Side-chain swaps in an antibody against a Cro/Cl family regulator

The target was a Cro/Cl family transcriptional regulator from Marinihelvus fidelis.

Target sequence: MALISAQGDAYVKEITLKEFLEENTQNAAAIALGVGQSAIAQMVSSNRDIRFVMDARGEVINAYELKPLGKQPARASQRAA

Starting antibody Fv, numbered sequentially along each chain: VH: QVQLVQSGAEVKKPGSSVKVSCKASGGISSILNISWVRQAPGQGLEWMGWINSVFGTTNYAQKFQGRVIITADESSNTAYMELNSLKSEDTAVYYCAKIRVLVSTKKKGGASNALDIWGQGTMVTVSS VL: DIVLTQTPLSLPVSLGDQASISCRSSQSVVDSDGNTQLHWYLQKPGQSPKLLIYKVSNRASGVPDRFSGSGSGTDFTLKISRVEAEDLGVYFCSQSVQFLRPTFGAGTKLELK

The two are predicted to dock like this:
Amino acid sequence: MALISAQGDAYVKEITLKEFLEENTQNAAAIALGVGQSAIAQMVSSNRDIRFVMDARGEVINAYELKPLGKQPARASQRAA
Amino acid sequence: QVQLVQSGAEVKKPGSSVKVSCKASGGISSILNISWVRQAPGQGLEWMGWINSVFGTTNYAQKFQGRVIITADESSNTAYMELNSLKSEDTAVYYCAKIRVLVSTKKKGGASNALDIWGQGTMVTVSS
Amino acid sequence: DIVLTQTPLSLPVSLGDQASISCRSSQSVVDSDGNTQLHWYLQKPGQSPKLLIYKVSNRASGVPDRFSGSGSGTDFTLKISRVEAEDLGVYFCSQSVQFLRPTFGAGTKLELK
């Protein structure tokens, strides 16, 4: 079982937190990220771009957050002026 | 097949500090959720703390709060544990271990957080 | 912290015997999803601990089926149906419910009579 999956782990996939939560609970995400479950709820409501890297067995082997670049408030103020 | 390789044995004097490294290698791997556990000679296992590499957040056992610092360097896939103000009772083998986060794709809520992969251990001896 | 009490602390056996090791927790080890985060590790002499059983009854990869875990409530049991020489060592139960703060039982040394 797991030995065949390890050899097939060339197939990794990356999914968003929202995609992860379609099949998994917030508690499962909390375990994967090492945070409290309420932090997961806050990440969702704040629309944070959290990504999970998973292997074919369903193990979370990596995770990261993508953050926007740039200075958004200053540009929005310039357009309104 | 992920391996955790730790730095070599250390001999330290009381009052000094030690910093043990733990490098993940093999396969597609990261140092996501690394725990540190120690074992004094002839004794059981004692959890010290862990780090989450996504946010750099740490959680320390109360016994070690204020003396332990756990860090991670994602670029080198290496976690570190530093223990300060060493005493003779800190003589132990120090292990890093990777939390296995296996979720079920067919059923909600099936996650496990057992310590699946363990480093080989680092003996730290504190003596006068 | 959740206290795990293992019995016995030393278990002398003959090869081929059935062995049974108990772990009792001071409080629930069930997380908010209903998963019982109770695990078993084997530490052979001179080696690191290795994961044997996770979530009460699931064998880790490569663990022979002579190892089985069971339990409910706060009482958990590891059984070895026929002890072999490579099974000798110290068995630890562990919990990792909430806050990712594992605790360990004191260990049970499985040794030859």
């Amino acid at each position: 079982m797991a030995l065949i999956s390890a050899q097939g782990d060339a197939y990794v996939k990356e999914i968003t937190l929202k995609e992860f939560l379609e099949e998994n609970t917030q508690n499962a995400a909390a375990i994967a990220l090492g945070v409290g479950q309420s932090a997961i709820a806050q990440m969702v409501s704040s629309n944070r771009d959290i990504r999970f890297v998973m292997d074919a067995r369903g193990e979370v082997i990596n995770a990261y957050e993508l953050k926007p670049l740039g200075k958004q408030p200053a540009r929005a103020s310039q357009r309104a002026a | 097949q992920v391996q955790l390789v730790q730095s070599g044995a250390e001999v330290k004097k009381p009052g000094s500090s030690v910093k043990v490294s733990c490098k993940a290698s093999g396969g597609i791997s990261s140092i996501l959720n690394i725990s540190w556990v120690r074992q004094a000679p002839g004794q059981g296992l004692e959890w010290m703390g862990w780090i989450n590499s996504v946010f750099g957040t740490t959680n320390y056992a109360q016994k070690f709060q204020g003396r332990v610092i756990i860090t991670a360097d994602e670029s080198s896939n290496t976690a570190y544990m530093e223990l300060n103000s060493l005493k003779s009772e800190d003589t132990a083998v120090y292990y890093c271990a990777k939390i296995r986060v296996l979720v079920s794709t067919k059923k909600k809520g099936g996650a496990s957080n057992a310590l699946d992969i363990w480093g080989q251990g680092t003996m730290v001896t504190v003596s006068s | 912290d959740i206290v795990l009490t293992q019995t016995p602390l030393s278990l002398p056996v003959s090869l081929g015997d059935q062995a049974s090791i108990s772990c009792r927790s001071s409080q629930s080890v069930v997380d908010s999803d209903g998963n019982t985060q109770l695990h078993w590790y084997l530490q052979k002499p001179g080696q690191s601990p290795k994961l044997l059983i996770y979530k009460v009854s699931n064998r880790a990869s490569g663990v022979p089926d002579r190892f089985s875990g069971s339990g409910s409530g706060t009482d958990f049991t590891l059984k070895i149906s026929r002890v072999e020489a490579e099974d000798l060592g110290v068995y630890f139960c562990s919990q990792s419910v909430q806050f990712l703060r594992p605790t360990f039982g004191a260990g049970t040394k499985l040794e030859l009579k």

All structures and binding effects described here were computed, and none was measured.

We began with heavy-chain L32D and V101I, a large predicted loss. Leu32 had rested against target Asn62, while Val101 had packed on target Ile31, Ala32 and Val60 and shared a backbone hydrogen bond with Val60. The variant could not be placed reliably, so any damage from the new charge or the extra bulk remained conjecture.

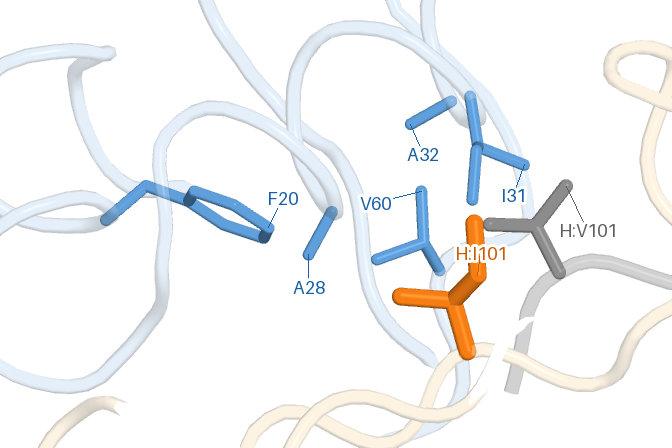
Heavy-chain V101I near target Ile31, Ala32 and Val60, with the old side chain gray, the new one orange and target residues blue. Each close-up shows one of several predicted models, with close polar atoms joined by dashes; the text goes by what most predictions agree on, which may be fewer bonds.

Light-chain D33F and L100I left predicted affinity about level. Asp33 had hydrogen-bonded to target Thr25 and Asn27, whereas the phenylalanine lay against Gln26, Asn27, Ala30 and Gln37. Ile100 lost the leucine's contact with target Gly34. New packing may have offset the lost bonds, and the starting design remained the parent.

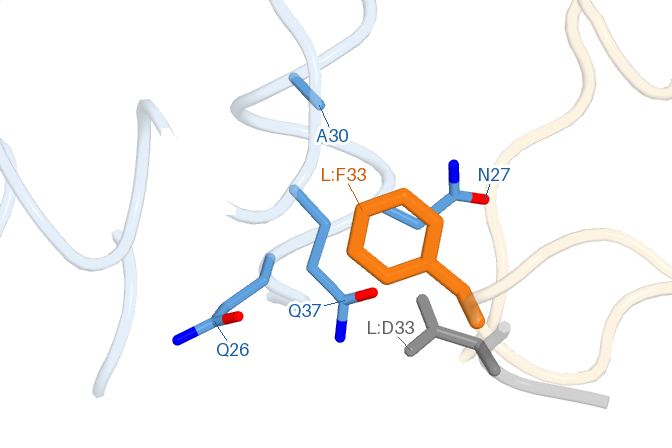
Light-chain D33F with target Gln26, Asn27, Ala30 and Gln37, the old binder overlaid on the new pose.

With heavy-chain I28M and light-chain D33Y, predicted affinity fell. Ile28 had packed on target Val12 and Ile61, and Asp33 again gave up its carboxylate. The modelled pose was too uncertain to interpret. Since a ring at light-chain 33 had just been tolerated, ring size alone seemed an unlikely explanation.

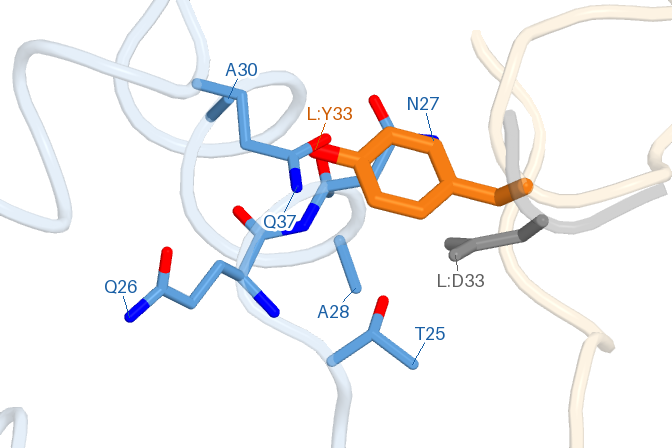
Light-chain D33Y near target Thr25, Asn27 and Gln37, overlaid on the earlier design's pose.

Light-chain P102I alone made no real difference to the prediction. Neither side chain at this CDR-L3 position kept in contact with the target.

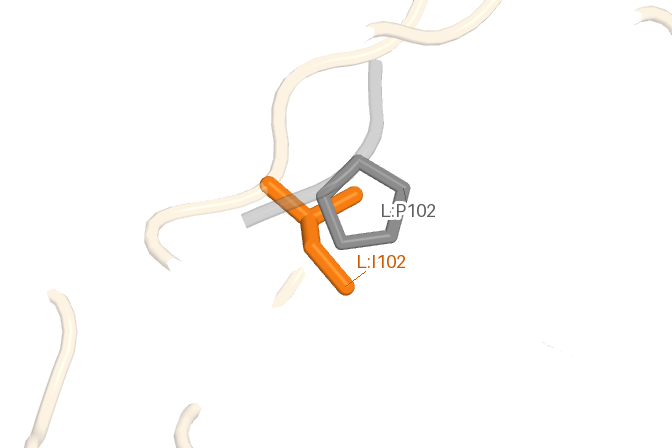
Light-chain P102I, with no target residue close enough to draw.

The next step, heavy-chain S30I with light-chain S32R, came out even in the prediction. Both serines lost hydrogen bonds, the heavy-chain one to the backbone of target Ile61 and the light-chain one to target Gln37. Perhaps in compensation, heavy-chain Leu32 now reached target Val60, and light-chain Phe99 reached target Ile31.

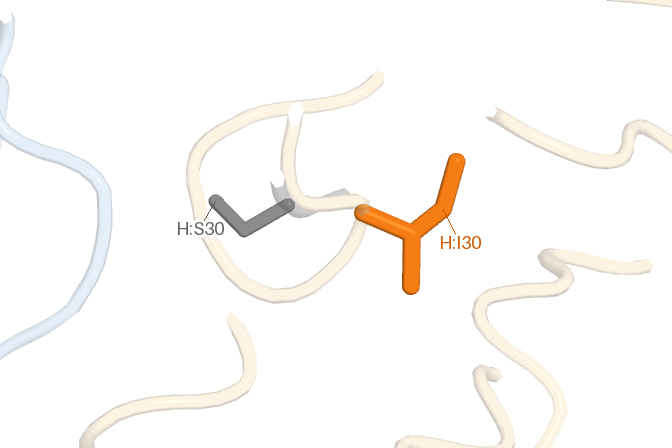
Heavy-chain S30I, the old binder overlaid on the new pose, with no target residue in range.

Heavy-chain A111V with light-chain Q98N gave a predicted gain and became the parent. Like the alanine, Val111 in CDR-H3 packed on Ala28 in a target helix, but it offered more nonpolar surface. Light-chain 98 had no lasting contact either way, though neighbouring Phe99 gained one with target Ile31. Fuller hydrophobic cover of the helix was a plausible cause, but the swaps were not separated.

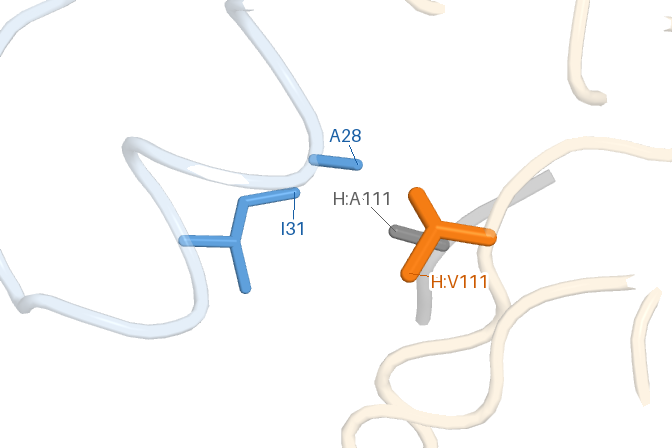
Heavy-chain A111V beside target Ala28 and Ile31.

The variant with heavy-chain F55L and light-chain D31N was predicted to bind much more weakly. Phe55 in CDR-H2 had packed on target Val35 and Met43, which the smaller leucine only grazed. Light-chain 31 just brushed target Asn27 both before and after. The hydrophobic patch may have needed the ring's reach, although the lost charge could also have mattered.

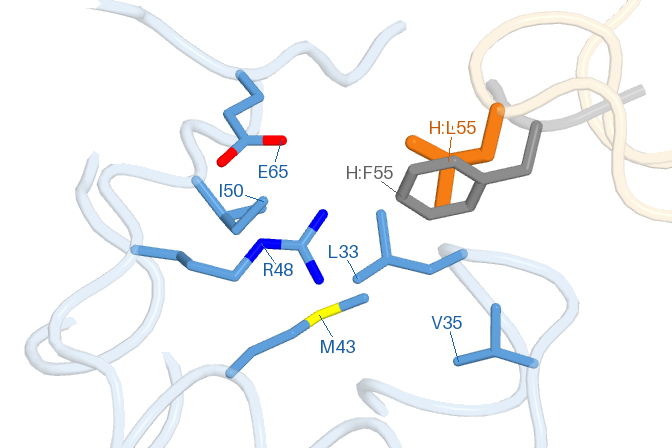
Heavy-chain F55L among target Leu33, Val35, Met43 and Ile50.

Predicted affinity held steady with heavy-chain V101H. The histidine kept the packing on target Ile31 and Val60 and the backbone bond to Val60, but lost Ala32, while heavy-chain Arg100 gained a salt bridge to target Glu59. A main-chain bond can survive a change of side chain, which may explain the tolerance. The parent kept its valine.

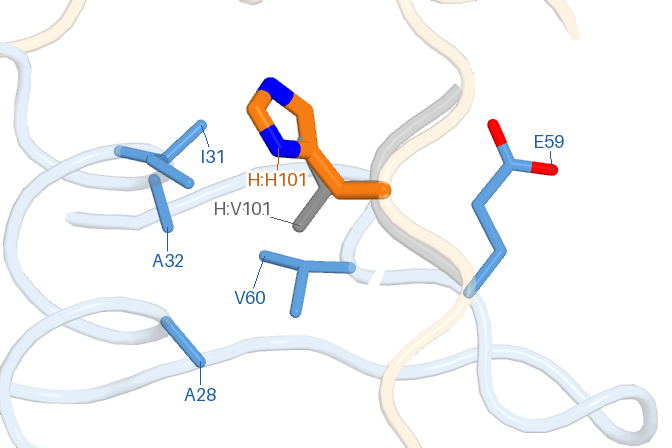
Heavy-chain V101H with target Ile31, Ala32 and Val60.

Heavy-chain V54I and V111G came out behind in the prediction. Val54 had touched target Leu33 and Ala63, but the isoleucine held only Ala63. Gly111, lacking a side chain, let go of target Ala28, and heavy-chain Leu102 lost target Gly58. This fitted the idea that nonpolar bulk at 111 helped, without proving it.

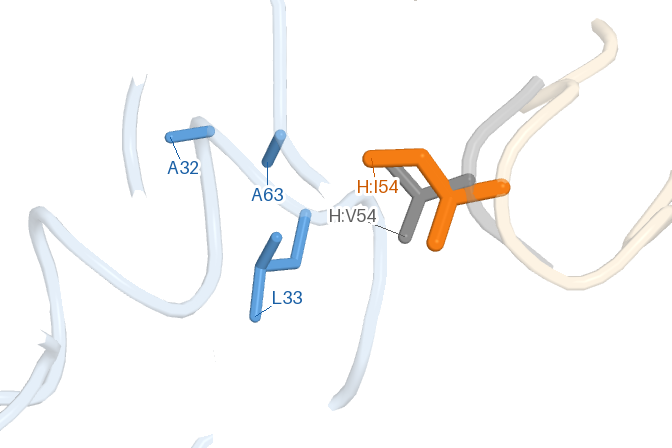
Heavy-chain V54I near target Ala32, Leu33 and Ala63.

Heavy-chain V103I and light-chain F99I brought neither a predicted gain nor a loss, though the pose shifted. Ile103 kept target Phe20 and the backbone bond to Gly58, trading Asn24 for Met54. Ile99 retained target Ile31 but not Gly34. Both swaps preserved hydrophobic character, and apparently much of its function.

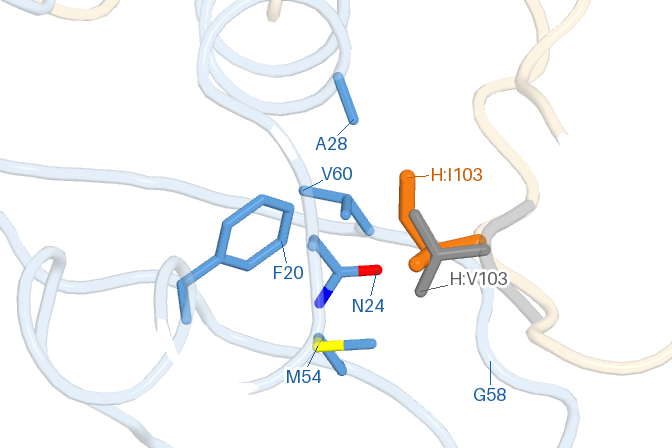
Heavy-chain V103I with target Phe20, Asn24, Met54 and Gly58.

Predicted affinity rose with heavy-chain W50H and T105S, and both were carried forward. His50 packed on target Gly34 as the tryptophan had, and Ser105 lightly touched target Glu23, where the threonine had made no stable contact. Heavy-chain Ser30 and Val54 picked up target Asn62 and Tyr64, respectively, and heavy-chain Asn33 bonded to the backbone of Gly34. The smaller ring may have let the loops settle closer, but neither swap was tested alone.

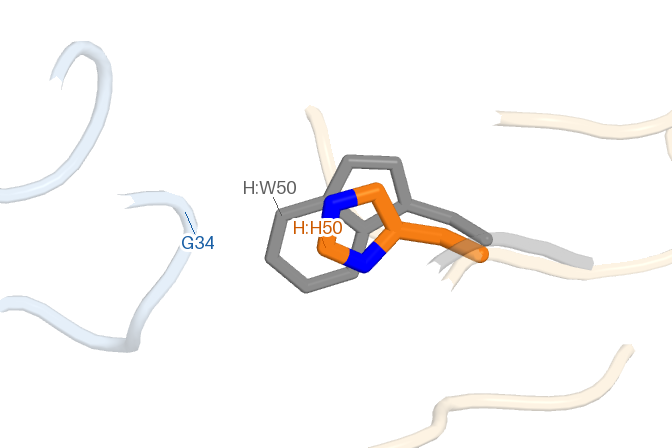
Heavy-chain W50H beside target Gly34, the old binder overlaid on the new pose.

The single swap heavy-chain A114P was predicted to bind more tightly and became the parent. Neither residue had a steady hold on the target. Yet heavy-chain Lys108 now lay along target Glu23, Asn24 and Thr25, while a few contacts went, including the salt bridge from heavy-chain Arg100 to target Glu59. Proline restricts the backbone, so it may have steadied the long CDR-H3 in a useful shape.

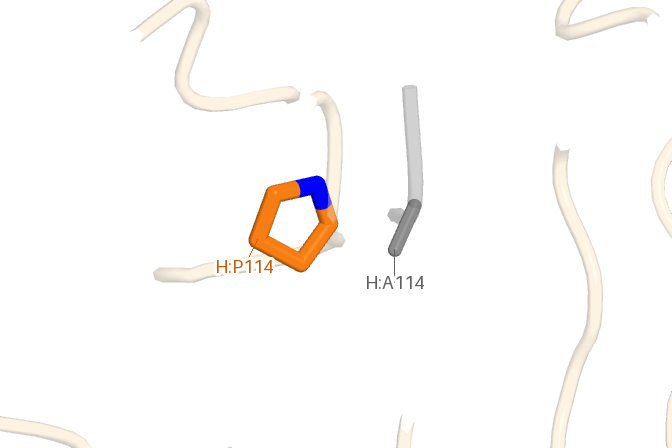
Heavy-chain A114P, with no target residue near enough to show.

For heavy-chain L32Y and N52L, predicted affinity was far lower. Tyr32 lost the leucine's packing on target Asn62 and only skimmed Val60 and Ile61. Asn52 had hydrogen-bonded to the backbone of target Ala32 and Leu33, at the end of a helix, which a leucine side chain cannot do. Heavy-chain Ser30 and Asn33 also lost their bonds to the target backbone, suggesting that a whole polar network had loosened.

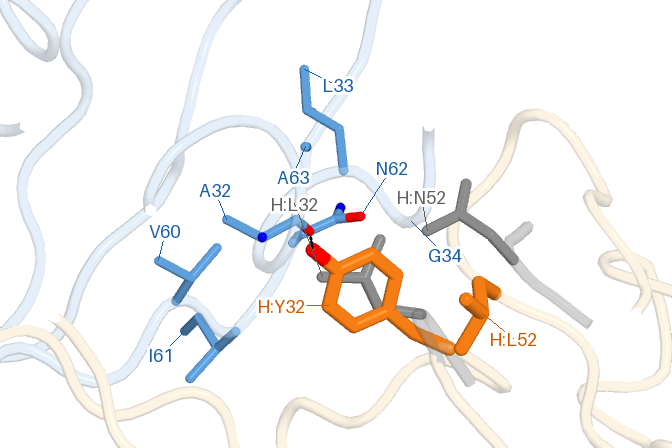
Heavy-chain L32Y and N52L with target Ala32, Leu33, Gly34 and Asn62.

Light-chain N35D with P102I left predicted binding essentially unchanged. Asn35 had only brushed target Asn27, the aspartate made no lasting contact, and position 102 stayed clear. Gains and losses elsewhere seemed to cancel, and neither swap was kept.

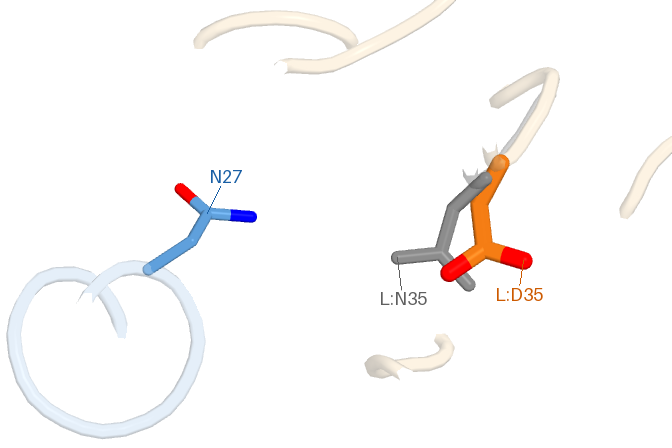
Light-chain N35D near target Asn27.

Light-chain P102I alone, now on the newer parent, was again a draw in the prediction. The position still did not engage the target. Heavy-chain Asn33 lost its bond to the backbone of target Ala32, at no evident cost.

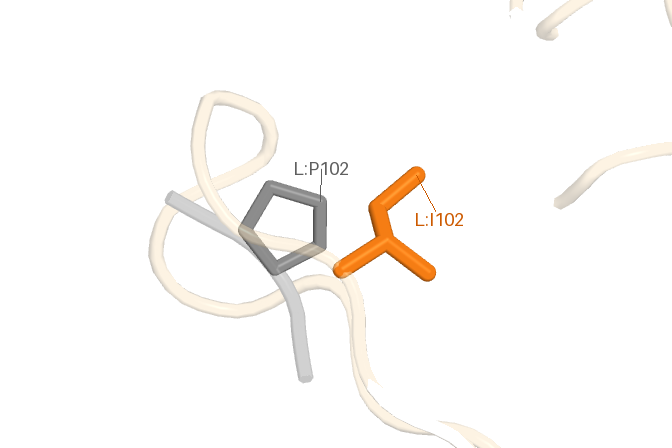
Light-chain P102I, with no target residue within drawing distance.

Predicted affinity fell sharply with heavy-chain L102I and light-chain D31N. Leu102 had lain along the target loop of Arg57, Gly58 and Glu59, which isoleucine, branching closer to the backbone, scarcely reached. Asn31 lost the aspartate's hydrogen bond to target Asn27, and heavy-chain Lys108 came away from target Glu23 through Thr25. D31N had now featured in two large predicted losses, though never by itself.

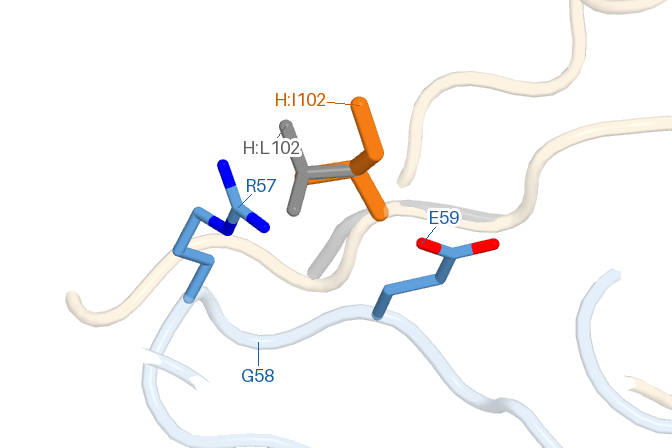
Heavy-chain L102I against target Arg57, Gly58 and Glu59.

Heavy-chain L32I and N52K came out far behind in the prediction. Ile32 still packed on target Asn62, whereas Lys52 lay against target Gly34 and Val35 without the asparagine's bonds to the backbone of Ala32 and Leu33. Both replacements for Asn52 had thus lost those bonds, pointing to a need for its short amide, although position 32 changed each time too.

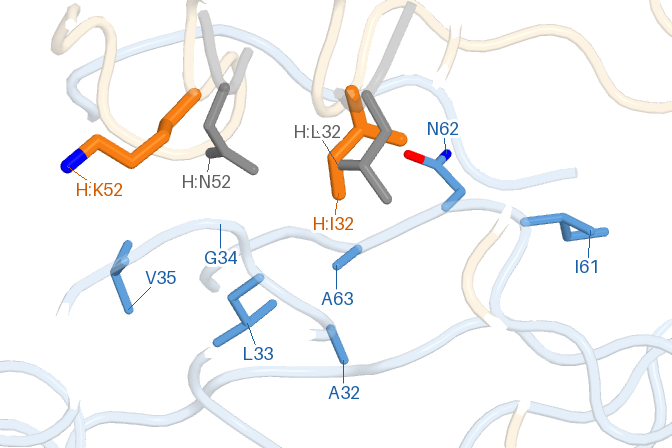
Heavy-chain N52K and L32I with target Ala32, Leu33, Gly34, Val35 and Asn62.

Heavy-chain G109H and light-chain D31H produced a predicted loss. His109 packed on target Thr25, which the glycine had hardly touched, and His31 kept a hydrogen bond to target Asn27. However, heavy-chain Lys108 lost target Asn24 and Thr25, and light-chain Asp33 lost its bond to Thr25. The new rings may have displaced more useful neighbours.

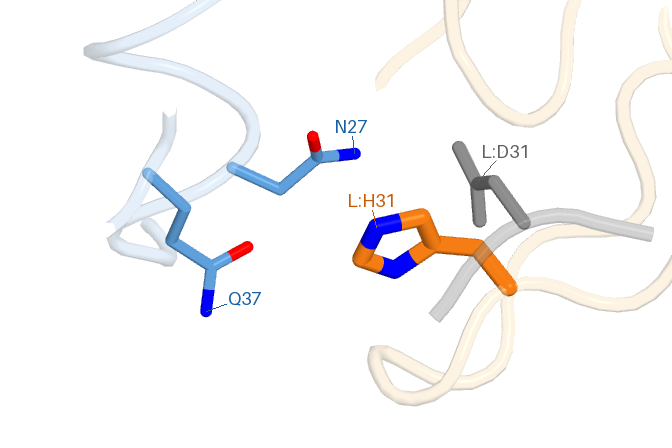
Light-chain D31H with target Asn27 and Gln37.

The best design overall carried heavy-chain W50H, T105S, A111V and A114P, plus light-chain Q98N. Its predicted affinity was far higher than at the start, and its interface was modelled with confidence.

Its sequence was: VH: QVQLVQSGAEVKKPGSSVKVSCKASGGISSILNISWVRQAPGQGLEWMGHINSVFGTTNYAQKFQGRVIITADESSNTAYMELNSLKSEDTAVYYCAKIRVLVSSKKKGGVSNPLDIWGQGTMVTVSS VL: DIVLTQTPLSLPVSLGDQASISCRSSQSVVDSDGNTQLHWYLQKPGQSPKLLIYKVSNRASGVPDRFSGSGSGTDFTLKISRVEAEDLGVYFCSQSVNFLRPTFGAGTKLELK

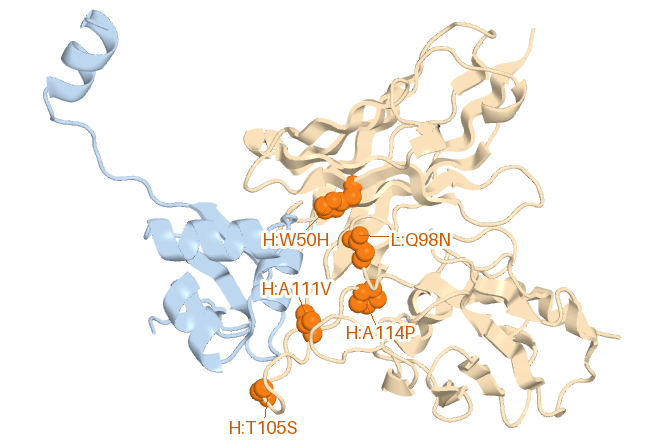
The final complex, with the target pale blue, the binder pale orange and the side chains changed from the start as orange spheres.

So what did this target want? The predictions favored nonpolar cover of its helix around Ala28 and Ile31, supplied by heavy-chain Val101 and Val111 and light-chain Phe99. Heavy-chain 101 and 103 also bonded to the backbone of target Val60 and Gly58, and each tolerated another side chain while that bond held. Between them, a leucine at heavy-chain 102 suited the target's loop, and a proline at heavy-chain 114 helped, apparently indirectly.

Elsewhere on the heavy chain, the predictions favored an aromatic at 55 for the patch around target Val35 and Met43, an asparagine at 52 for the backbone of target Ala32 and Leu33, and leucine at 32 against target Asn62. Histidine at heavy-chain 50 came with a predicted gain. On the light chain, aspartate at 31, facing target Asn27, looked worth keeping.

The changes to avoid were those that accompanied predicted losses: shrinking heavy-chain Phe55, stripping heavy-chain 111 to glycine, moving the branch of heavy-chain Leu102, crowding the neighbours of heavy-chain Lys108, and replacing heavy-chain Leu32, heavy-chain Asn52 or light-chain Asp31. All came in pairs of swaps, so the evidence against any single one remained an inference.